Biochemist: The target is a HicB family antitoxin from a type II toxin-antitoxin system of Succinivibrionaceae.

Its sequence: MDINDYLKYSASIRKGDRFFIISIDGNGWEGALSQGRDMEEARMMAKEAIYDYIEGLVEFKKRVPVPTVIDDGSRFIIDVGYDTALKIMLRNTMIDMMVRPAELARRLKVSNQRLNSILSFRKTTGLNALADCFNALGKPLSITLWDQRQINSNLSEITKKEYF

The starting 83-residue minibinder: MKTKKQKLIEKLIEKMKKEVKKKVGKNKELVKEINEILDKLKGDPPNAEKYQELIIDALESHGADNSQIRSLKKKYFAIYFTV

Computed backbone of the complex, before any changes:
Amino acid sequence: MDINDYLKYSASIRKGDRFFIISIDGNGWEGALSQGRDMEEARMMAKEAIYDYIEGLVEFKKRVPVPTVIDDGSRFIIDVGYDTALKIMLRNTMIDMMVRPAELARRLKVSNQRLNSILSFRKTTGLNALADCFNALGKPLSITLWDQRQINSNLSEITKKEYF
Amino acid sequence: MKTKKQKLIEKLIEKMKKEVKKKVGKNKELVKEINEILDKLKGDPPNAEKYQELIIDALESHGADNSQIRSLKKKYFAIYFTV
């Protein structure tokens, strides 16, 4: 799982009868809908639609799917930040491992209330608290800084393999 | 004849109607409009995205606040993820 898969989203906006309709791009994101009365409200409500949909998926024990990000100028881009992206990865990991919040709280020796705060998409959580959660799952984080030129080289190599 | 899945969907729709009345029940025209949309969904479950959009449009058109809309969107997810 890569943090960059969950960091950015693209949204299309279309005019409905009375309001602009906001849709999030990607297979599995069809239910992430919202409305806005003008373009500025629509941009703000797109981020809210993402959070509402993620919370819905998590409540029903469904993985958060990787969005399709269309970054060619035809969409507007929403960045949810690293805090949110890590929480998505953590929730997907817990679902994959069938580890419920109460069990993770037990492993971390924290209250259920404290863990719910750590996992909340509506609160800011520090990196160390999230790293402790991943460690308790046996999935420690590794953070690597990449040179921009090396990133471009790696993307080019991947593209050649897909065509050949 | 109704399948087990269809019976579950109908039960969830009735729970949704109760939540609609709870959240926006003072607006009887809005409640009626949303209940009609939910009745159409009952006969057409595979198109749940369509009916979600119609419900959100109805709420916005009648001036529902963001808290009411968010609550009803979240309640609707029970149906959406079941169909």

What is the site like?

Structural biologist: The target offers a helical face bearing Asp52, Tyr53 and Phe60, beside strands and loops carrying Arg14, Phe19 and Glu30 through Gln35. Binder helices 3 and 4 lie against them. All structures and effects on binding here are computed, not measured. Each variant is compared with the reference, the best design so far.

Biochemist: Is p.Phe81Glu predicted to improve on the starting design?

Structural biologist: No, it is a large step backward. Phe81, on binder helix 4, rests against target Tyr53, Gly56, Leu57, Phe60 and Lys62. With glutamate, the binder cannot be placed reliably, probably because this largely nonpolar patch accommodates a carboxylate poorly.

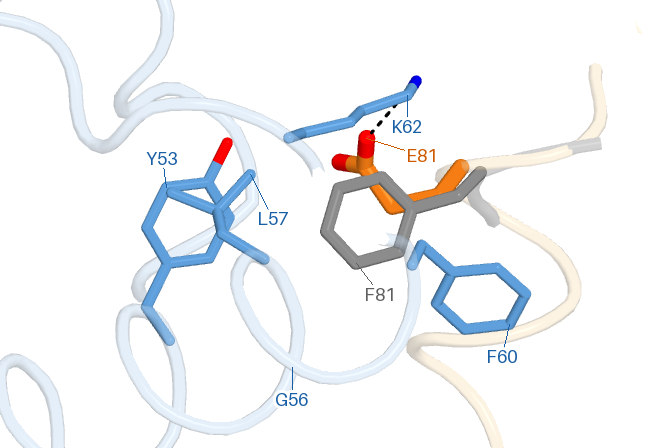
Binder p.Phe81Glu, old side chain gray and new orange, with target Tyr53, Leu57 and Phe60 in blue. Here and below, any dashes link polar atoms that lie close in one sampled model; the discussion ignores those that don't recur across predictions.

Biochemist: Does p.Tyr80Glu improve predicted binding?

Structural biologist: No, it makes it much worse. Tyr80, also on helix 4, touches target Gly31 and Tyr53 and hydrogen-bonds to the Gly31 backbone. The variant has no dependable binding geometry. A negative charge may be unwelcome near target Glu30.

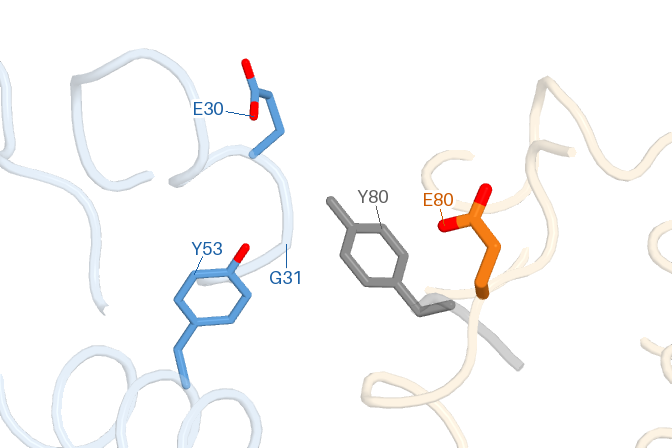
Binder p.Tyr80Glu, overlaid on the reference pose, with target Glu30, Gly31 and Tyr53.

Biochemist: How does p.Ser61Trp with p.Phe81Ser change modelled affinity?

Structural biologist: It probably lowers it sharply. Ser61, on helix 3, only grazes target Arg18 and Phe19, whereas Phe81 covers the nonpolar patch. Losing that ring is a plausible cause, but the variant's placement is uncertain, and the bulky tryptophan could contribute.

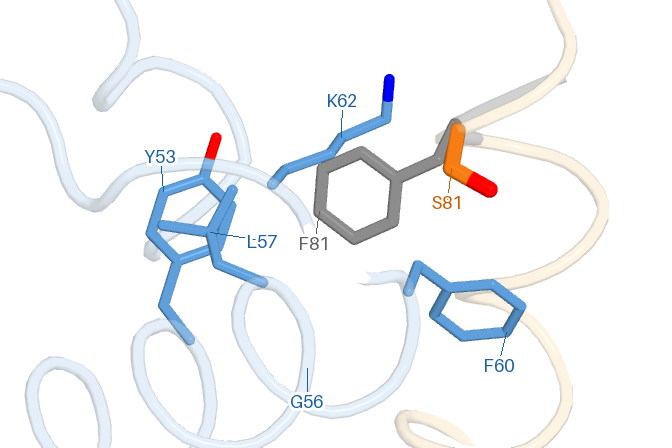
Binder p.Phe81Ser, overlaid on the reference pose, with target Tyr53, Leu57 and Phe60.

Biochemist: What does p.Ser61Val with p.Arg70Glu do to computed affinity?

Structural biologist: It lowers it greatly. Arg70, on helix 4, forms salt bridges with target Asp52 and Glu55, despite lying near target Arg122. Glutamate would presumably repel those acids, though no trustworthy complex emerges and the valine's share is unknown.

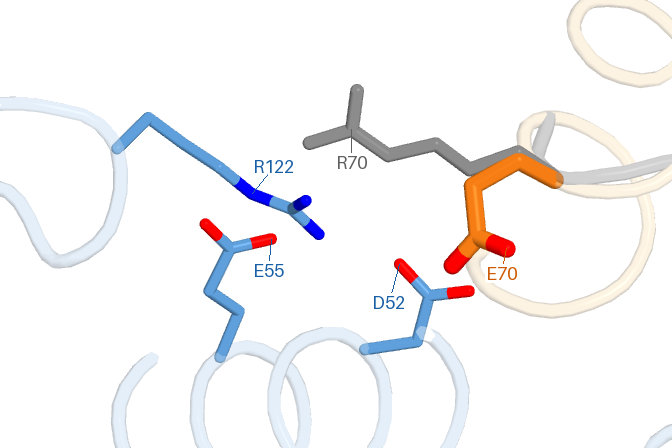
Binder p.Arg70Glu, overlaid on the reference pose, with target Asp52, Glu55 and Arg122.

Biochemist: Does p.Arg70Ile with p.Phe81Met damage the interface?

Structural biologist: Yes, binding is predicted to suffer. Isoleucine cannot make the arginine's salt bridges, and methionine offers the nonpolar patch a flexible chain instead of a flat ring. Either could matter, and the new contacts remain unresolved.

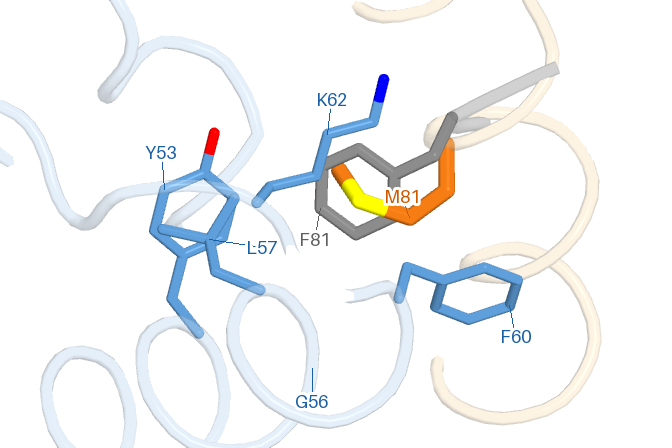
Binder p.Phe81Met with target Tyr53, Leu57 and Phe60.

Biochemist: Is p.Glu60Val with p.Phe77His an upgrade or a downgrade?

Structural biologist: A predicted upgrade, and both enter the reference. On helix 3, Val60 keeps the glutamate's contact with target Phe19 but leaves Gln35. On helix 4, Phe77 touches target Asp52, Tyr53 and Gly56, while His77 retains only Tyr53. Binder Arg70 also reaches target Glu48, and binder Lys73 gains a hydrogen bond to target Gln35. Valine may suit its aromatic neighbour, or histidine its partly polar surroundings; their effects cannot be separated.

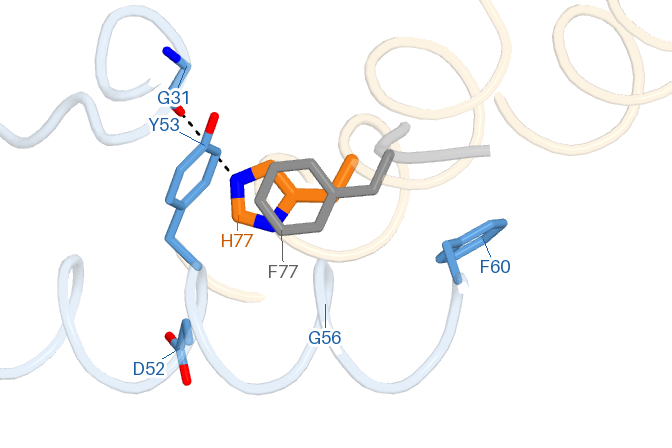
Binder p.Phe77His with target Asp52, Tyr53 and Gly56.

Biochemist: Is p.His77Tyr with p.Tyr80Phe predicted to improve on that reference?

Structural biologist: No, they are roughly equal, so the reference stays. Tyr77 adds target Asp52 to the Tyr53 contact, and Phe80 adds target Glu30 to Gly31 and Tyr53. The hydroxyl at binder position 80 seems dispensable in this combination.

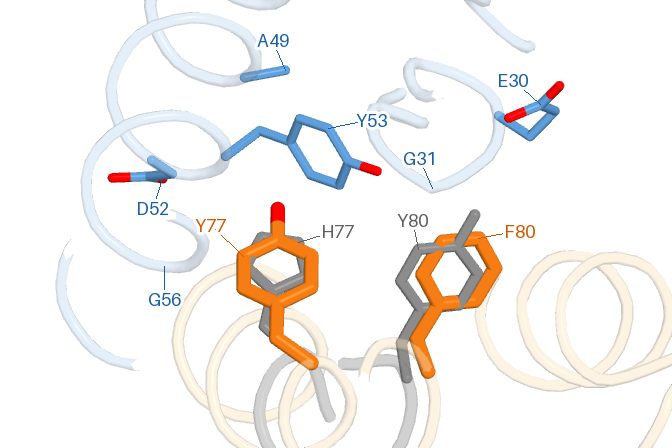
Binder p.His77Tyr and p.Tyr80Phe with target Glu30, Gly31, Asp52 and Tyr53.

Biochemist: Does p.Glu49Val improve binding?

Structural biologist: Yes, the predicted gain is large, and this becomes the reference. Both side chains sit on helix 3 against target Glu30, so valine probably relieves repulsion between acids while preserving contact. Binder Tyr80 now also touches Glu30 and hydrogen-bonds to it.

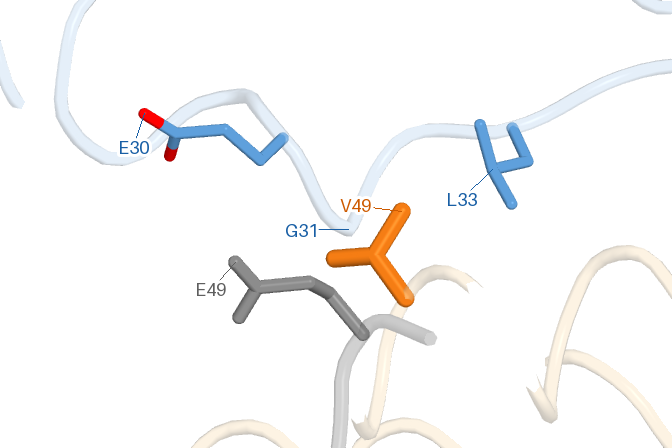
Binder p.Glu49Val with target Glu30, Gly31 and Leu33.

Biochemist: How does p.Tyr80His with p.Thr82Met change expected affinity?

Structural biologist: It probably leaves it unchanged, and neither is kept. His80 touches target Gly31 but gives up Tyr53 and Glu30, hydrogen bond included. Position 82, on helix 4, makes no lasting contact either way. Binder Ile56 gains target Phe19, binder Asp57 approaches the similarly charged target Asp17, and binder Phe81 loses target Lys62. The tyrosine's hydrogen bond appears inessential.

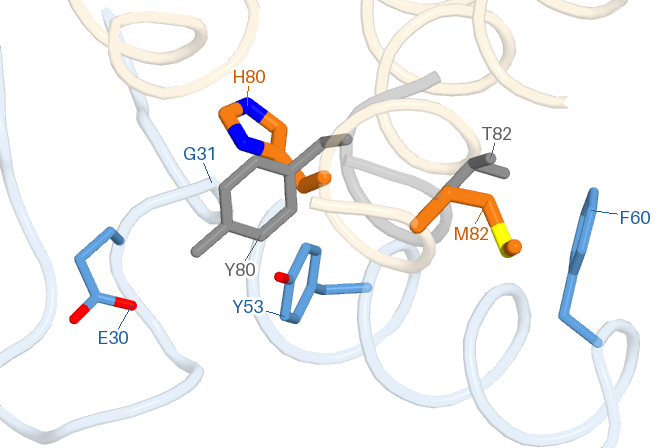
Binder p.Tyr80His and p.Thr82Met with target Glu30, Gly31, Tyr53 and Phe60.

Biochemist: What does p.Phe81Leu do to affinity?

Structural biologist: It lowers it in the prediction. Leucine still reaches target Tyr53, Leu57, Phe60 and Lys62 but misses Gly56, and binder Lys74 comes near the positive target Arg122. Hydrophobicity alone seems insufficient: a flat ring may better cover the space over glycine.

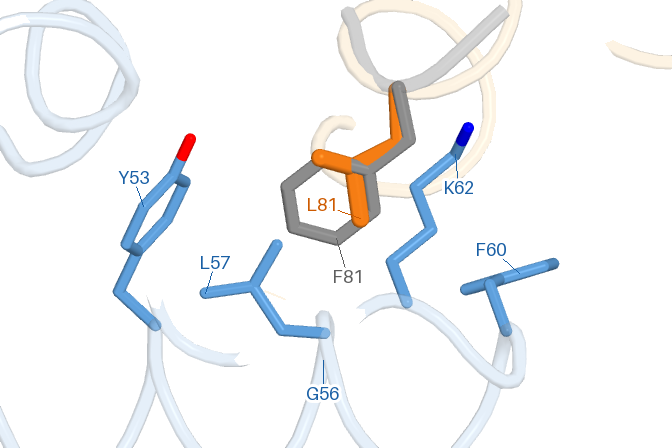
Binder p.Phe81Leu with target Tyr53, Gly56, Leu57 and Phe60.

Biochemist: Does p.Val60Ser with p.Phe81Tyr damage the interface?

Structural biologist: Yes, modelled binding suffers badly. Ser60 still meets target Phe19. Tyr81 preserves the ring's contacts and adds hydrogen bonds to the target backbone at Tyr53 and Leu57, and from its own backbone to target Lys62. Binder Ser61 and Arg70 pick up packing with target Arg18 and Asp52, respectively, but binder Asp57 nears target Asp17 and binder Tyr80 loses packing with target Glu30. Burying either new hydroxyl may cost more than the added bonds repay, though the contacts alone do not explain the drop.

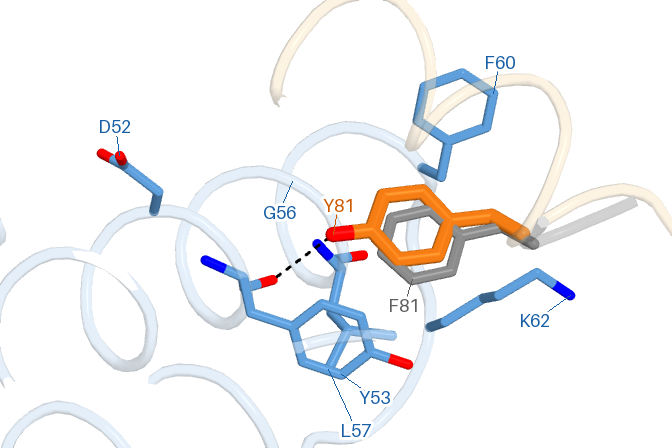
Binder p.Phe81Tyr with target Tyr53, Leu57 and Lys62.

Biochemist: Is p.Glu53Arg with p.His77Phe an upgrade or a downgrade?

Structural biologist: A predicted downgrade. On helix 3, Arg53 still touches target Leu33 but turns a salt bridge with target Arg14 into a meeting of positive charges. Phe77 regains target Asp52, while binder Tyr80 shifts its hydrogen bond from target Glu30 to the Gly31 backbone. The charge reversal is a likely cause, but it is not isolated.

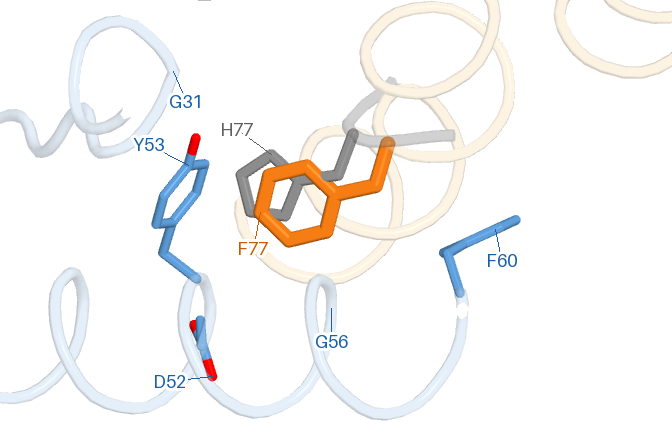
Binder p.His77Phe with target Gly31, Asp52 and Tyr53.

Biochemist: Is p.Ala78Thr with p.Phe81Gly predicted to improve on the reference?

Structural biologist: No, it is a major step backward. Ala78, on helix 4, sits against target Phe60, where threonine might crowd it. Glycine removes the ring from the nonpolar patch and may loosen the binder's helix. With no convincing docked arrangement, both explanations are tentative.

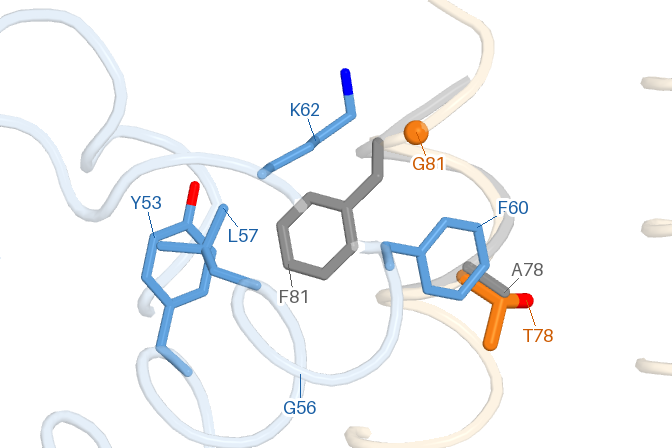
Binder p.Ala78Thr and p.Phe81Gly, overlaid on the reference pose, with target Tyr53, Leu57 and Phe60.

Biochemist: Does p.Asp65Thr with p.Tyr80Leu improve binding?

Structural biologist: Yes, predicted binding improves, and both join the reference. Binder position 65 lies in a loop, without persistent target contact before or after, although neighbouring Asn66 now meets target Met45. Leu80 keeps target Gly31 and relinquishes Glu30 and Tyr53. Threonine might adjust the start of helix 4, and leucine generally favours helices, but the contacts do not settle which helps.

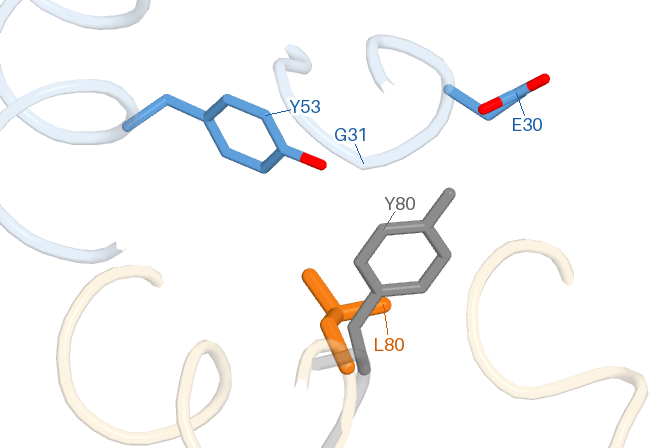
Binder p.Tyr80Leu with target Glu30, Gly31 and Tyr53.

Biochemist: How does p.Lys74Arg change computed affinity?

Structural biologist: It probably lowers it a great deal. Lys74, on helix 4, lies against target Asp52; arginine instead forms salt bridges with target Glu55 and Glu59. Despite other gains, including a hydrogen bond from binder Ser61 to target Arg18, binder Ile56, Asn66 and Arg70 lose packing with target Leu33, Met45 and Glu48, respectively. The new bridges may pull the binder out of a better fit.

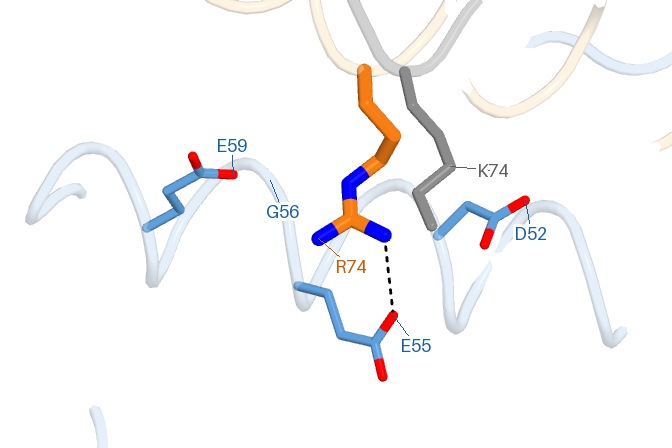
Binder p.Lys74Arg with target Asp52, Glu55 and Glu59.

Biochemist: What does p.Ile56Thr do to affinity?

Structural biologist: It lowers predicted affinity steeply. Ile56, on helix 3, nestles against target Leu33 and Gln35, whereas threonine merely brushes Gln35. Binder Glu53 also loses target Ile21, and binder Asn66 loses target Met45. The smaller, more polar side chain probably leaves this spot underfilled.

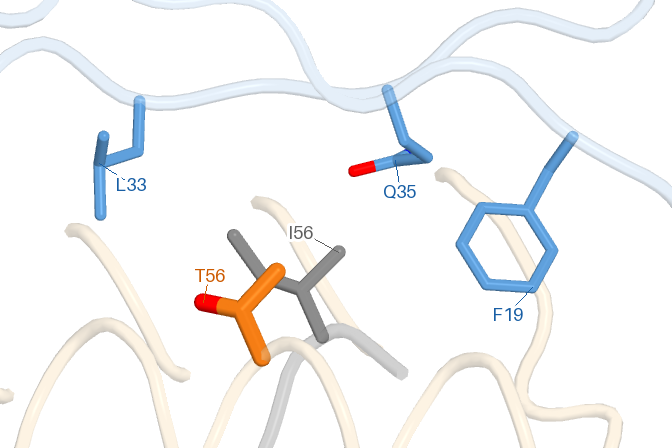
Binder p.Ile56Thr with target Phe19, Leu33 and Gln35.

Biochemist: Which design is best overall?

Structural biologist: The one carrying p.Glu49Val, p.Glu60Val, p.Asp65Thr, p.Phe77His and p.Tyr80Leu. It is predicted to bind far better than the start, with a confidently modelled interface.

Its sequence: MKTKKQKLIEKLIEKMKKEVKKKVGKNKELVKEINEILDKLKGDPPNAVKYQELIIDALVSHGATNSQIRSLKKKYHAILFTV

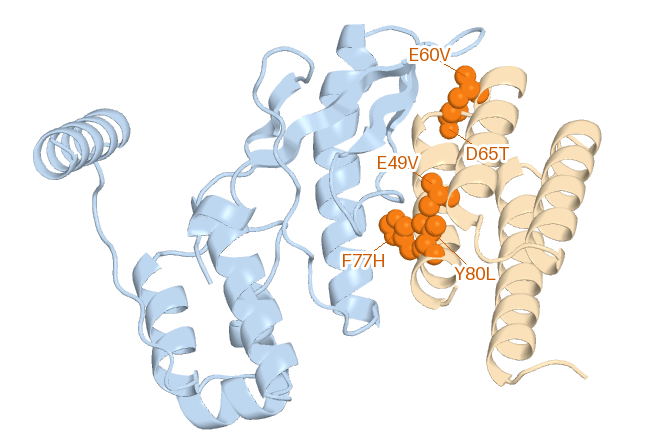
The final complex, target pale blue and binder pale orange, with side chains that differ from the start as orange spheres.

Biochemist: What does this target want from a binder?

Structural biologist: The predictions favour phenylalanine at binder position 81, over target Tyr53, Gly56, Leu57 and Phe60; isoleucine at 56, against target Leu33 and Gln35; uncharged valine at 49, beside target Glu30; and lysine at 74, by target Asp52. Single substitutions support each of these.

Paired substitutions suggest, less firmly, an acid at binder position 53 for target Arg14, arginine at 70 for target Glu48 and Asp52, valine at 60 for target Phe19, and histidine at 77 for target Tyr53. Binder position 80 accepts several uncharged side chains, with leucine in the best design. Binder Gln52 and Lys73 hydrogen-bond to the target backbone at Gly31 and Leu33, respectively, though no variant tests them.

The predictions argue against acids at binder positions 49 and 80, a smaller polar residue at 56, any of the tested replacements for Phe81, and probably charge reversal at 53 or 70. They also discourage arginine at 74: added salt bridges are no sign of progress when packing elsewhere slips.